Substitutions in a minibinder against UspA

The target is universal stress protein UspA from Methanomicrobia: MTVALTGQEGKTLGFLLRGRLTEADYTEVLLPALDAAIDQHEEIRVLLQVKDFEGWTVGGAWEDLTNWPKWRQIERMAVVTDESWDTVMTWMMKVFAGLTDMDLQFFREERLAEAWDWLHRPEA

The starting minibinder is: SKKKEQEIINKLTIILIAEIFEEDLPEGVKEARKNGKSEKFIQVAIDYVKSAVAIAEVAKEELKNQ

In silico complex, binder last:
């Protein structure tokens, strides 16, 4: 298992991603949790804790790209990374965030609590 | 029809996303290599963009056949 829901409070969801994202990770874990939260809230916030990230399978990339309208519903995303995360992945996510209204922030794994605090702050 | 319009918009959006990633990828790769970053993660970005292009080609064909 490479994706697990680690927490949910109000409109904020937490996930742990480990290794390589597959089609099943999206269809069985990510999308059902996101769909339920979006149905209950107009916009949502996501904490994405990433360990040993290895990219996507073709099926995983397909699910990520074809579900584009759902990613627009994420108003804030905190990405909590270990040392496996690379600046090219940060570049890719910032390109994606630039196509949406998402507020994207990166935190080291030692700052996990800070990431949660940021996600729960009221809007300015 | 509103549902047909939404399906067309989604396909056009996928095509646009793929074009943006494909256009930006060479600079992203150049910057990563300049900074001494892992070829493994550069290949991840390349493979993701190839998938986006393939998905966009499917979307283009579906729009032609409507």
């Amino acid at each position: 298992m490479t994706v697990a829901l680690t927490g949910q409070e109000g409109k904020t969801l937490g996930f742990l991603l480990r290794g390589r994202l597959t089609e099943a990770d999206y269809t069985e874990v990510l999308l059902p949790a996101l769909d339920a939260a979006i149905d209950q809230h107009e916009e949502i916030r996501v904490l994405l804790q990433v360990k040993d990230f290895e990219g996507w399978t073709v099926g995983g990339a397909w699910e990520d790209l074809t579900n584009w309208p759902k990613w627009r519903q994420i108003e804030r995303m905190a990405v909590v990374t270990d040392e496996s995360w690379d600046t090219v992945m940060t570049w890719m996510m910032k390109v994606f965030a630039g196509l949406t209204d998402m507020d994207l922030q990166f935190f080291r794994e030692e700052r996990l609590a800070e990431a949660w605090d940021w996600l729960h702050r009221p809007e300015a | 029809s509103k549902k047909k319009e939404q399906e067309i918009i989604n396909k056009l959006t996928i095509i646009l996303i793929a074009e943006i990633f494909e256009e930006d990828l060479p600079e992203g790769v150049k910057e990563a290599r300049k900074n001494g970053k892992s070829e493994k993660f550069i290949q991840v970005a390349i493979d993701y963009v190839k998938s986006a292009v393939a998905i966009a080609e499917v979307a283009k064909e579906e729009l032609k056949n409507q």

All structures and binding outcomes described here are computer predictions, not measurements.

Step 1. In which direction does p.Phe21Met push binding? Prediction: upward. The starting design has no reliable placement on the target, whereas with Met21 the binder settles, resting this first-helix side chain against target Val95 and Phe96. Flexible methionine may fit this hydrophobic surface more easily than a rigid ring. The variant becomes the parent sequence.

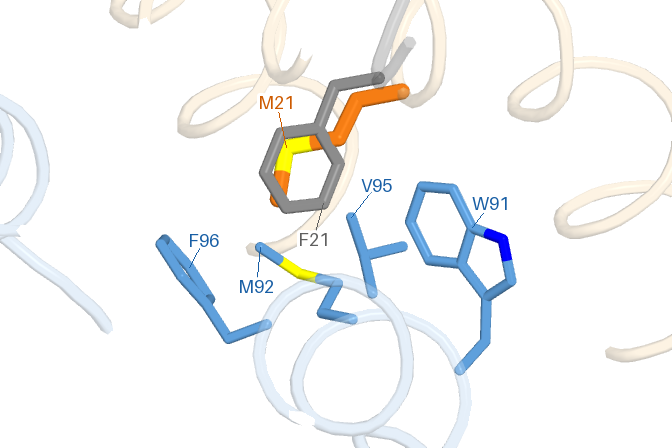
Binder p.Phe21Met with target Trp91, Met92, Val95 and Phe96, showing the old side chain in gray, the new in orange and target residues in blue. Each close-up shows one of several predicted models, with close polar atoms joined by dashes; some don't hold up in repeat predictions, and the text doesn't count them.

Step 2. In what direction, if any, would p.Tyr48Trp move binding? Prediction: steeply downward. Tyr48, in the binder's second helix, lies against target Trp56, Ala61 and Met92 and hydrogen-bonds to Asp64. With tryptophan, the binder cannot be placed reliably. The larger ring, lacking a hydroxyl, probably suits this site poorly. Tyr48 stays.

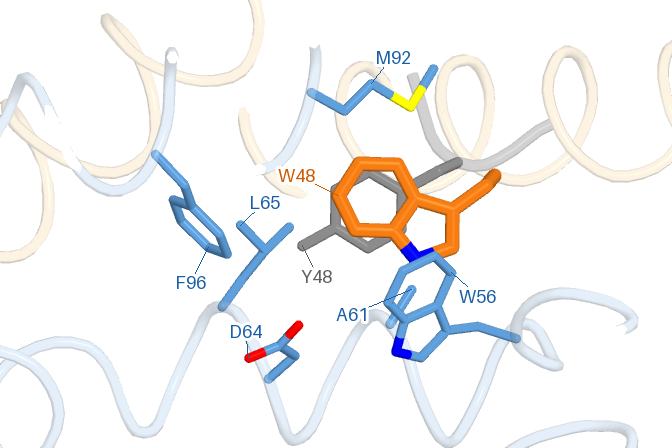
Binder p.Tyr48Trp with target Trp56, Ala61, Asp64 and Met92.

Step 3. Could p.Phe41Gln give the binder a tighter hold? Prediction: yes, a tighter hold. In the second helix, Phe41 leans on target Ser84 and Trp85. Glutamine keeps the Trp85 contact and hydrogen-bonds to the Ser84 backbone, suggesting that this edge of the site rewards a polar group. Binder Lys37 also gains a hydrogen bond to target Ser84. Gln41 joins the parent sequence.

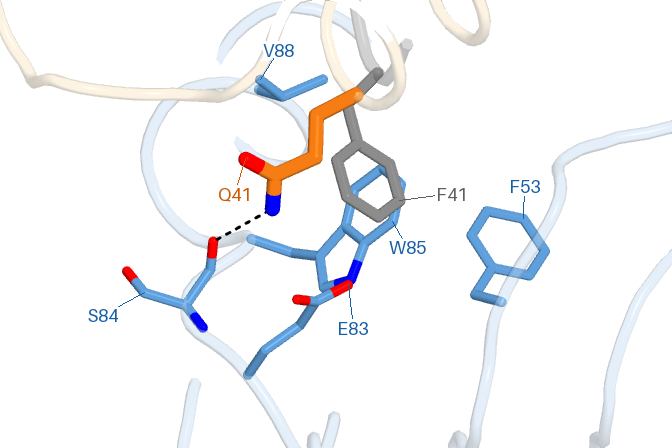
Binder p.Phe41Gln with target Ser84, Trp85 and Val88.

Step 4. Is p.Asp24Gly with p.Tyr48Trp favourable or unfavourable for binding? Prediction: strongly unfavourable. Binder Asp24, in the first helix, meets target Trp91, and binder Tyr48 bonds to target Asp64, but the variant finds no dependable position. Trp48 has already had this effect alone, so glycine's share is unknown. Both are dropped.

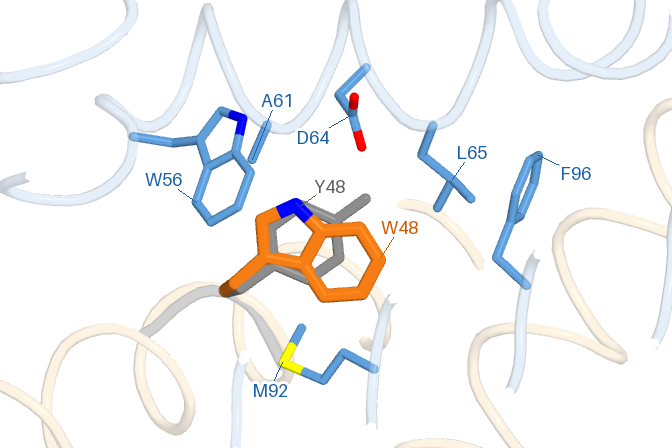
Binder p.Tyr48Trp with target Trp56, Asp64, Leu65 and Phe96.

Step 5. In which direction does p.Asp24Leu push binding? Prediction: sharply downward. Where aspartate rests on target Trp91, leucine only grazes Val95, and binder Ile17, Asn35 and Lys37 lose contacts too. A hydrophobic side chain is apparently no automatic gain beside this aromatic ring. The parent sequence keeps Asp24.

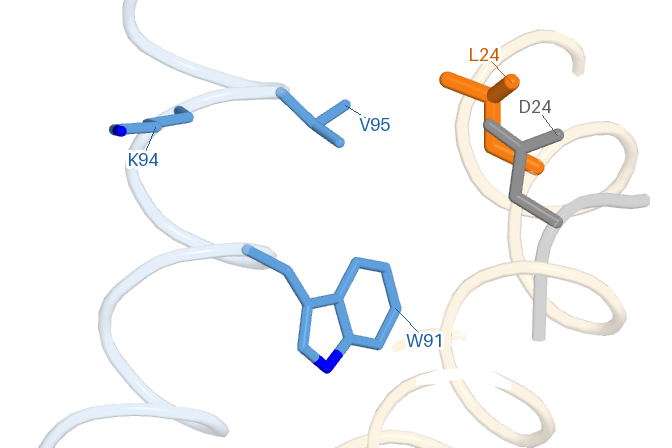
Binder p.Asp24Leu with target Trp91, Lys94 and Val95.

Step 6. In what direction, if any, would p.Glu31Gln move binding? Prediction: downward. Either side chain at this first-helix position just brushes target Thr87. Elsewhere, target Leu65 trades contact with binder Ile14 and Ile17 for binder Tyr48 and Ala52. The local contacts do not explain the decline. Glu31 stays.

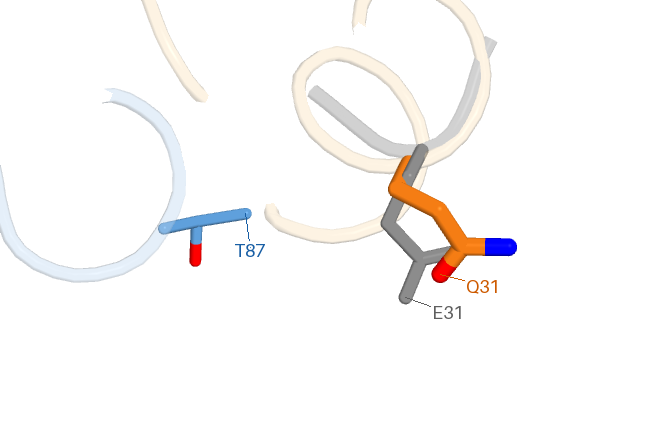
Binder p.Glu31Gln with target Thr87.

Step 7. Could p.Ala45Tyr with p.Ile55Trp tighten the binder's hold? Prediction: no, a much looser hold. On the second helix, Ala45 sits against target Trp91 and Met92, and Ile55 against target Trp62 and Leu65. With large rings at both positions, no trustworthy complex emerges. Crowding is plausible, though either substitution could be responsible. Neither is kept.

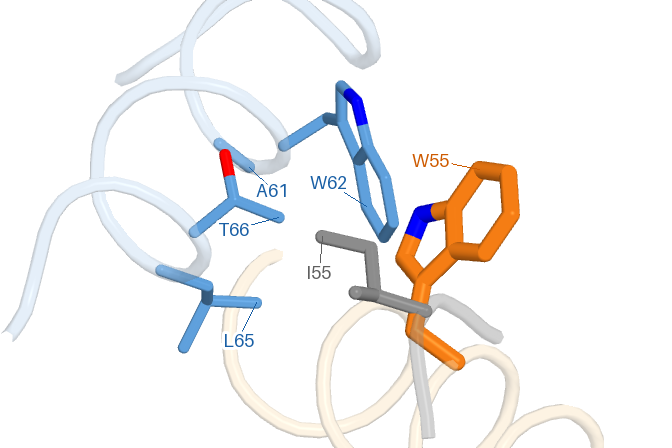
Binder p.Ile55Trp with target Ala61, Trp62, Leu65 and Thr66.

Step 8. Is p.Ala52Leu favourable or unfavourable for binding? Prediction: strongly unfavourable. Leucine turns a faint touch on target Leu65 into full contact, and binder Met21 and Asp24 gain interactions. However, binder Val44 leaves target Trp56 and binder Tyr48 loses its packing against target Asp64. The added bulk may wedge the second helix out of place. Ala52 stays.

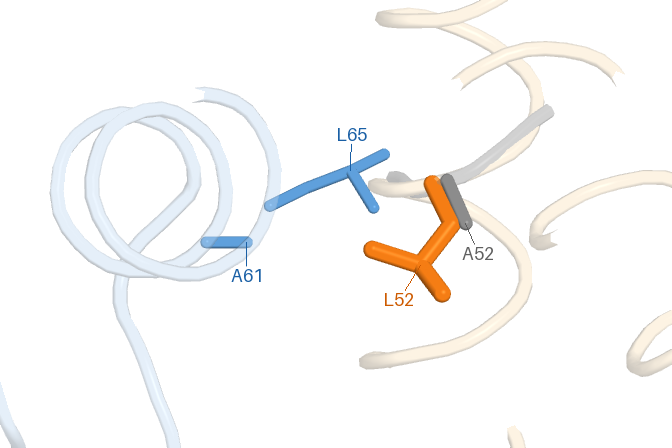
Binder p.Ala52Leu with target Ala61 and Leu65.

Step 9. In which direction does p.Leu25Asn push binding? Prediction: far downward. Leu25, in the first helix, lies against target Trp91, and with asparagine the binder's placement becomes uncertain. A short polar amide is probably a poor replacement for leucine's hydrophobic surface. The substitution is discarded.

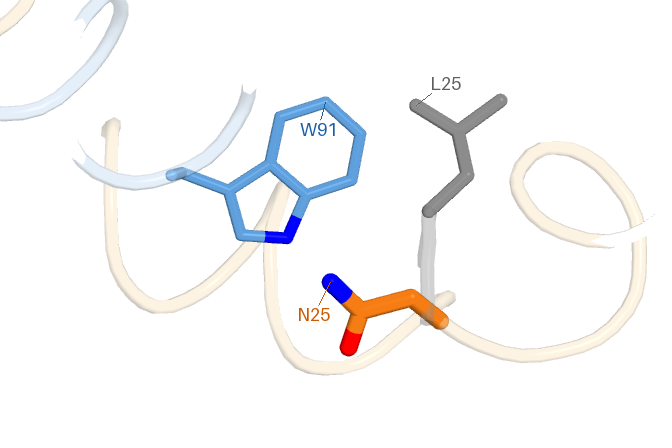
Binder p.Leu25Asn, overlaid on the parent sequence's pose, with target Trp91.

Step 10. In what direction, if any, would p.Lys40Arg move binding? Prediction: no direction; it stays about level. Lys40, in the second helix, skims target Phe53 and Glu54. Arginine hydrogen-bonds to the Phe53 backbone and forms a salt bridge with target Glu83. These bonds bring no clear predicted benefit, perhaps because water competes for them. Lys40 stays.

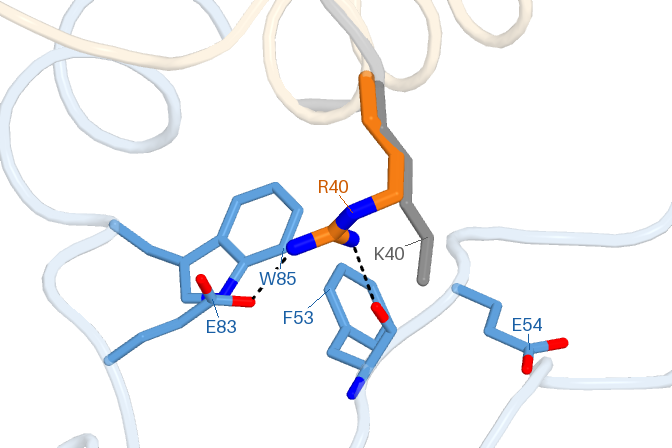
Binder p.Lys40Arg with target Phe53, Glu54 and Glu83.

Step 11. Could p.Asn10Asp, p.Asp24Glu, p.Gly28Val and p.Lys37Ala together tighten the hold? Prediction: yes, a tighter hold. In the first helix, Asp10 keeps a backbone hydrogen bond to target Trp68, adds packing against Trp68 and Pro69, and pairs its negative charge with target Arg72. The longer binder Glu24 gains a hydrogen bond to target Trp91, while binder Val28 covers a ring that glycine hardly reaches. Ala37, in the binder's loop, gives up lysine's contacts, including a salt bridge to target Asp86. No single substitution can be credited, and all four enter the parent sequence.

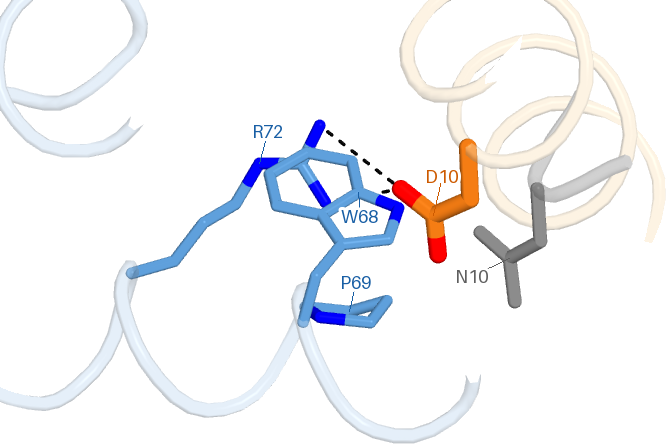
Binder p.Asn10Asp with target Trp68, Pro69 and Arg72.

Step 12. Is the combination of p.Asp10Trp, p.Ile20Thr, p.Ala45Phe and p.Ile55Leu favourable or unfavourable for binding? Prediction: unfavourable. Binder Trp10 gains a hydrogen bond to the backbone of target Thr66 but forfeits the Arg72 salt bridge. Binder Phe45 spreads beyond target Val88 to Trp56, Trp85, Met89 and Met92, while binder Thr20 and Leu55 keep their predecessors' partners. The lost charge pair or extra bulk may outweigh the broader contact, but the effects cannot be separated. None is kept.

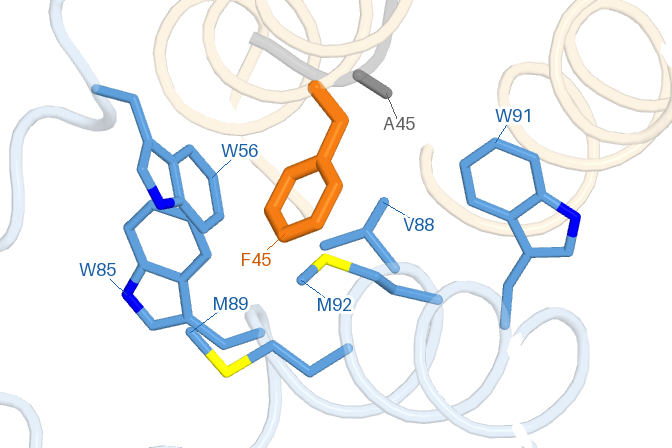
Binder p.Ala45Phe with target Trp56, Trp85, Val88, Met89 and Met92.

Step 13. In which direction does p.Ala54Ser push binding? Prediction: nowhere; it stays roughly put. Ala54, in the second helix, has no lasting target contact, and serine scarcely reaches target Trp62. Binder Gln41 loses its bond to the backbone of target Ser84 with little apparent cost. Position 54 seems peripheral, and alanine stays.

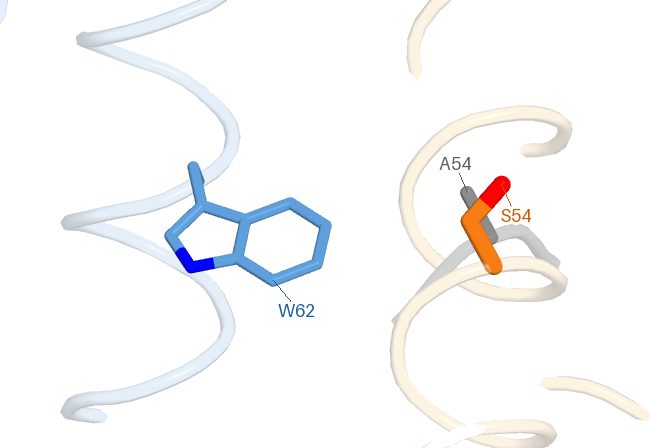
Binder p.Ala54Ser with target Trp62.

Step 14. In what direction, if any, would p.Tyr48Leu move binding? Prediction: steeply downward. Leucine still meets target Trp56 and Met92 but loses Leu65, Phe96 and the hydrogen bond to Asp64. Binder Met21, Leu25 and Gln41 also shed contacts. Taken with the tryptophan result, this suggests that the site needs tyrosine's particular shape and hydroxyl. Tyr48 remains.

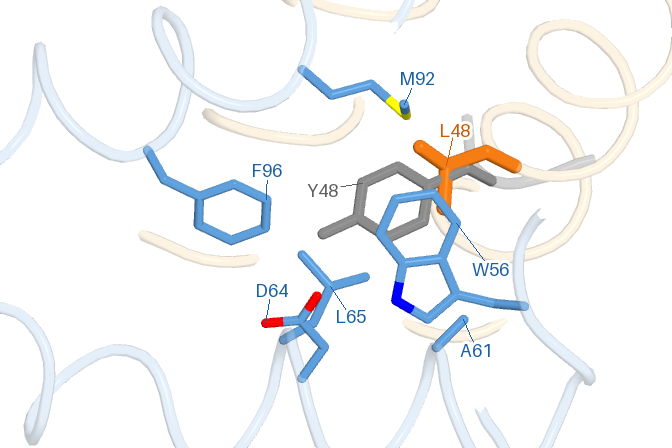
Binder p.Tyr48Leu with target Trp56, Asp64, Leu65, Met92 and Phe96.

Step 15. Could p.Gln41Asn with p.Ala59Leu give a tighter hold? Prediction: yes, a tighter hold. The shorter Asn41 keeps the hydrogen bond to the backbone of target Ser84, exchanges the other Ser84 bond for one to Asp86, and now lies against Asp86 and Met89 instead of Ser84 and Trp85. Binder Ile14 gains target Leu65 and Thr66, while contacts with target Thr87 fall away. Second-helix position 59 has no lasting target contact either way, although leucine could act indirectly. Both are carried forward.

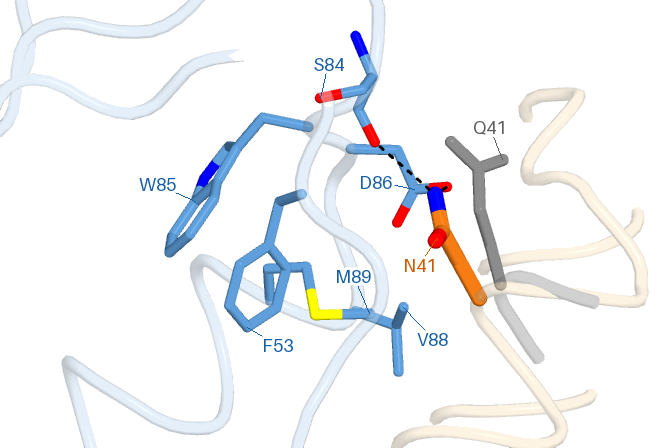
Binder p.Gln41Asn with target Ser84, Trp85, Asp86 and Met89.

Step 16. Is p.Leu25Phe favourable or unfavourable for binding? Prediction: unfavourable. Both side chains rest against target Trp91, so the contacts offer no clear explanation. Phenylalanine's predicted penalty is milder than asparagine's, consistent with a preference for a hydrophobic group of leucine's size. Leu25 stays.

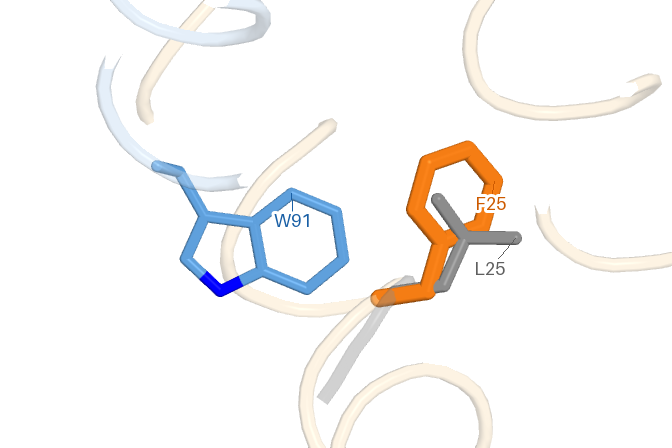
Binder p.Leu25Phe with target Trp91.

Step 17. In which direction do p.Met21Phe, p.Glu24Arg, p.Val44Glu and p.Ala54Gly together push binding? Prediction: far downward. Binder Phe21 keeps target Trp91, Met92 and Val95 but misses Phe96, and binder Arg24 lacks glutamate's hydrogen bond to Trp91. On the binder's second helix, Glu44 trades valine's contacts with target Gly55, Trp56 and Met89 for a salt bridge to target Arg20, while Gly54 loses a slight touch on target Trp62. Any of these might contribute, and all are dropped.

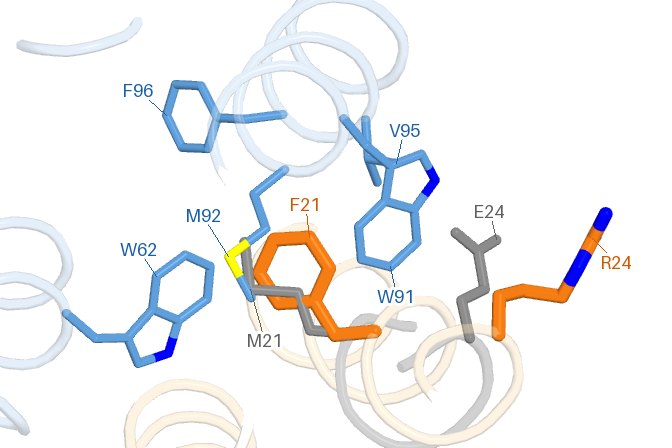
Binder p.Met21Phe and p.Glu24Arg with target Trp91, Met92, Val95 and Phe96.

Step 18. In what direction, if any, would p.Asp10Asn, p.Asn41Gln, p.Val58Glu and p.Leu59Ala together move binding? Prediction: sharply downward. Neutral binder Asn10 keeps target Pro69 but loses Trp68 and the Arg72 salt bridge. Binder Gln41 merely grazes target Val88, without asparagine's hydrogen bonds. In the second helix, Glu58 loosens valine's contact with target Trp62, and position 59 remains out of reach. Several polar and hydrophobic contacts fade at once, so the cause is unresolved. The parent sequence is unchanged.

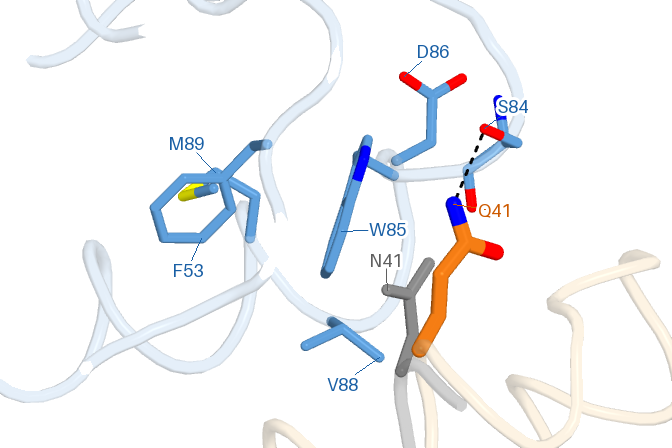
Binder p.Asn41Gln with target Ser84, Asp86, Val88 and Met89.

The best design overall comes from step 15. It carries p.Asn10Asp, p.Phe21Met, p.Asp24Glu, p.Gly28Val, p.Lys37Ala, p.Phe41Asn and p.Ala59Leu, has a confidently modelled interface, and is predicted to bind far better than the starting design.

Its sequence is: SKKKEQEIIDKLTIILIAEIMEEELPEVVKEARKNGASEKNIQVAIDYVKSAVAIAEVLKEELKNQ

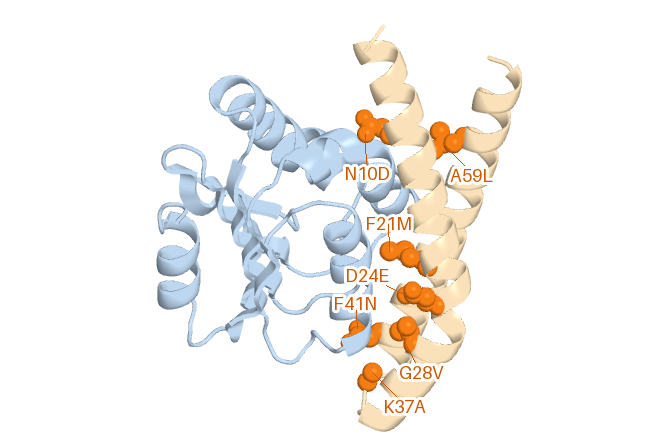
The final complex, with the target in pale blue, the binder in pale orange and side chains that differ from the start as orange spheres.

What does this target want from a binder? The predictions favour a closely fitted hydrophobic face of mostly moderate-sized side chains. Binder Ile14, Ile17, Ile20 and Met21 cover the stretch from target Leu65 and Trp68 to Val95, Phe96 and Leu99, while binder Leu25 and Val28 meet target Trp91. On the second helix, binder Val44 meets target Trp56, and binder Ile55 and Val58 meet target Trp62. Binder Tyr48 appears especially hard to replace, combining aromatic packing with a hydrogen bond to target Asp64.

Around this face, the predictions favour an acid at binder position 10 for target Arg72, glutamate at 24 for target Trp91, and a small amide at 41 for target Ser84 and Asp86, although these exact residues were all introduced alongside other substitutions. They argue against replacing binder Tyr48 or Leu25, putting leucine at 24 or 52 and, less certainly, placing large rings at 45 and 55 or charges at 44 and 58. Extra contacts alone do not guarantee better predicted binding.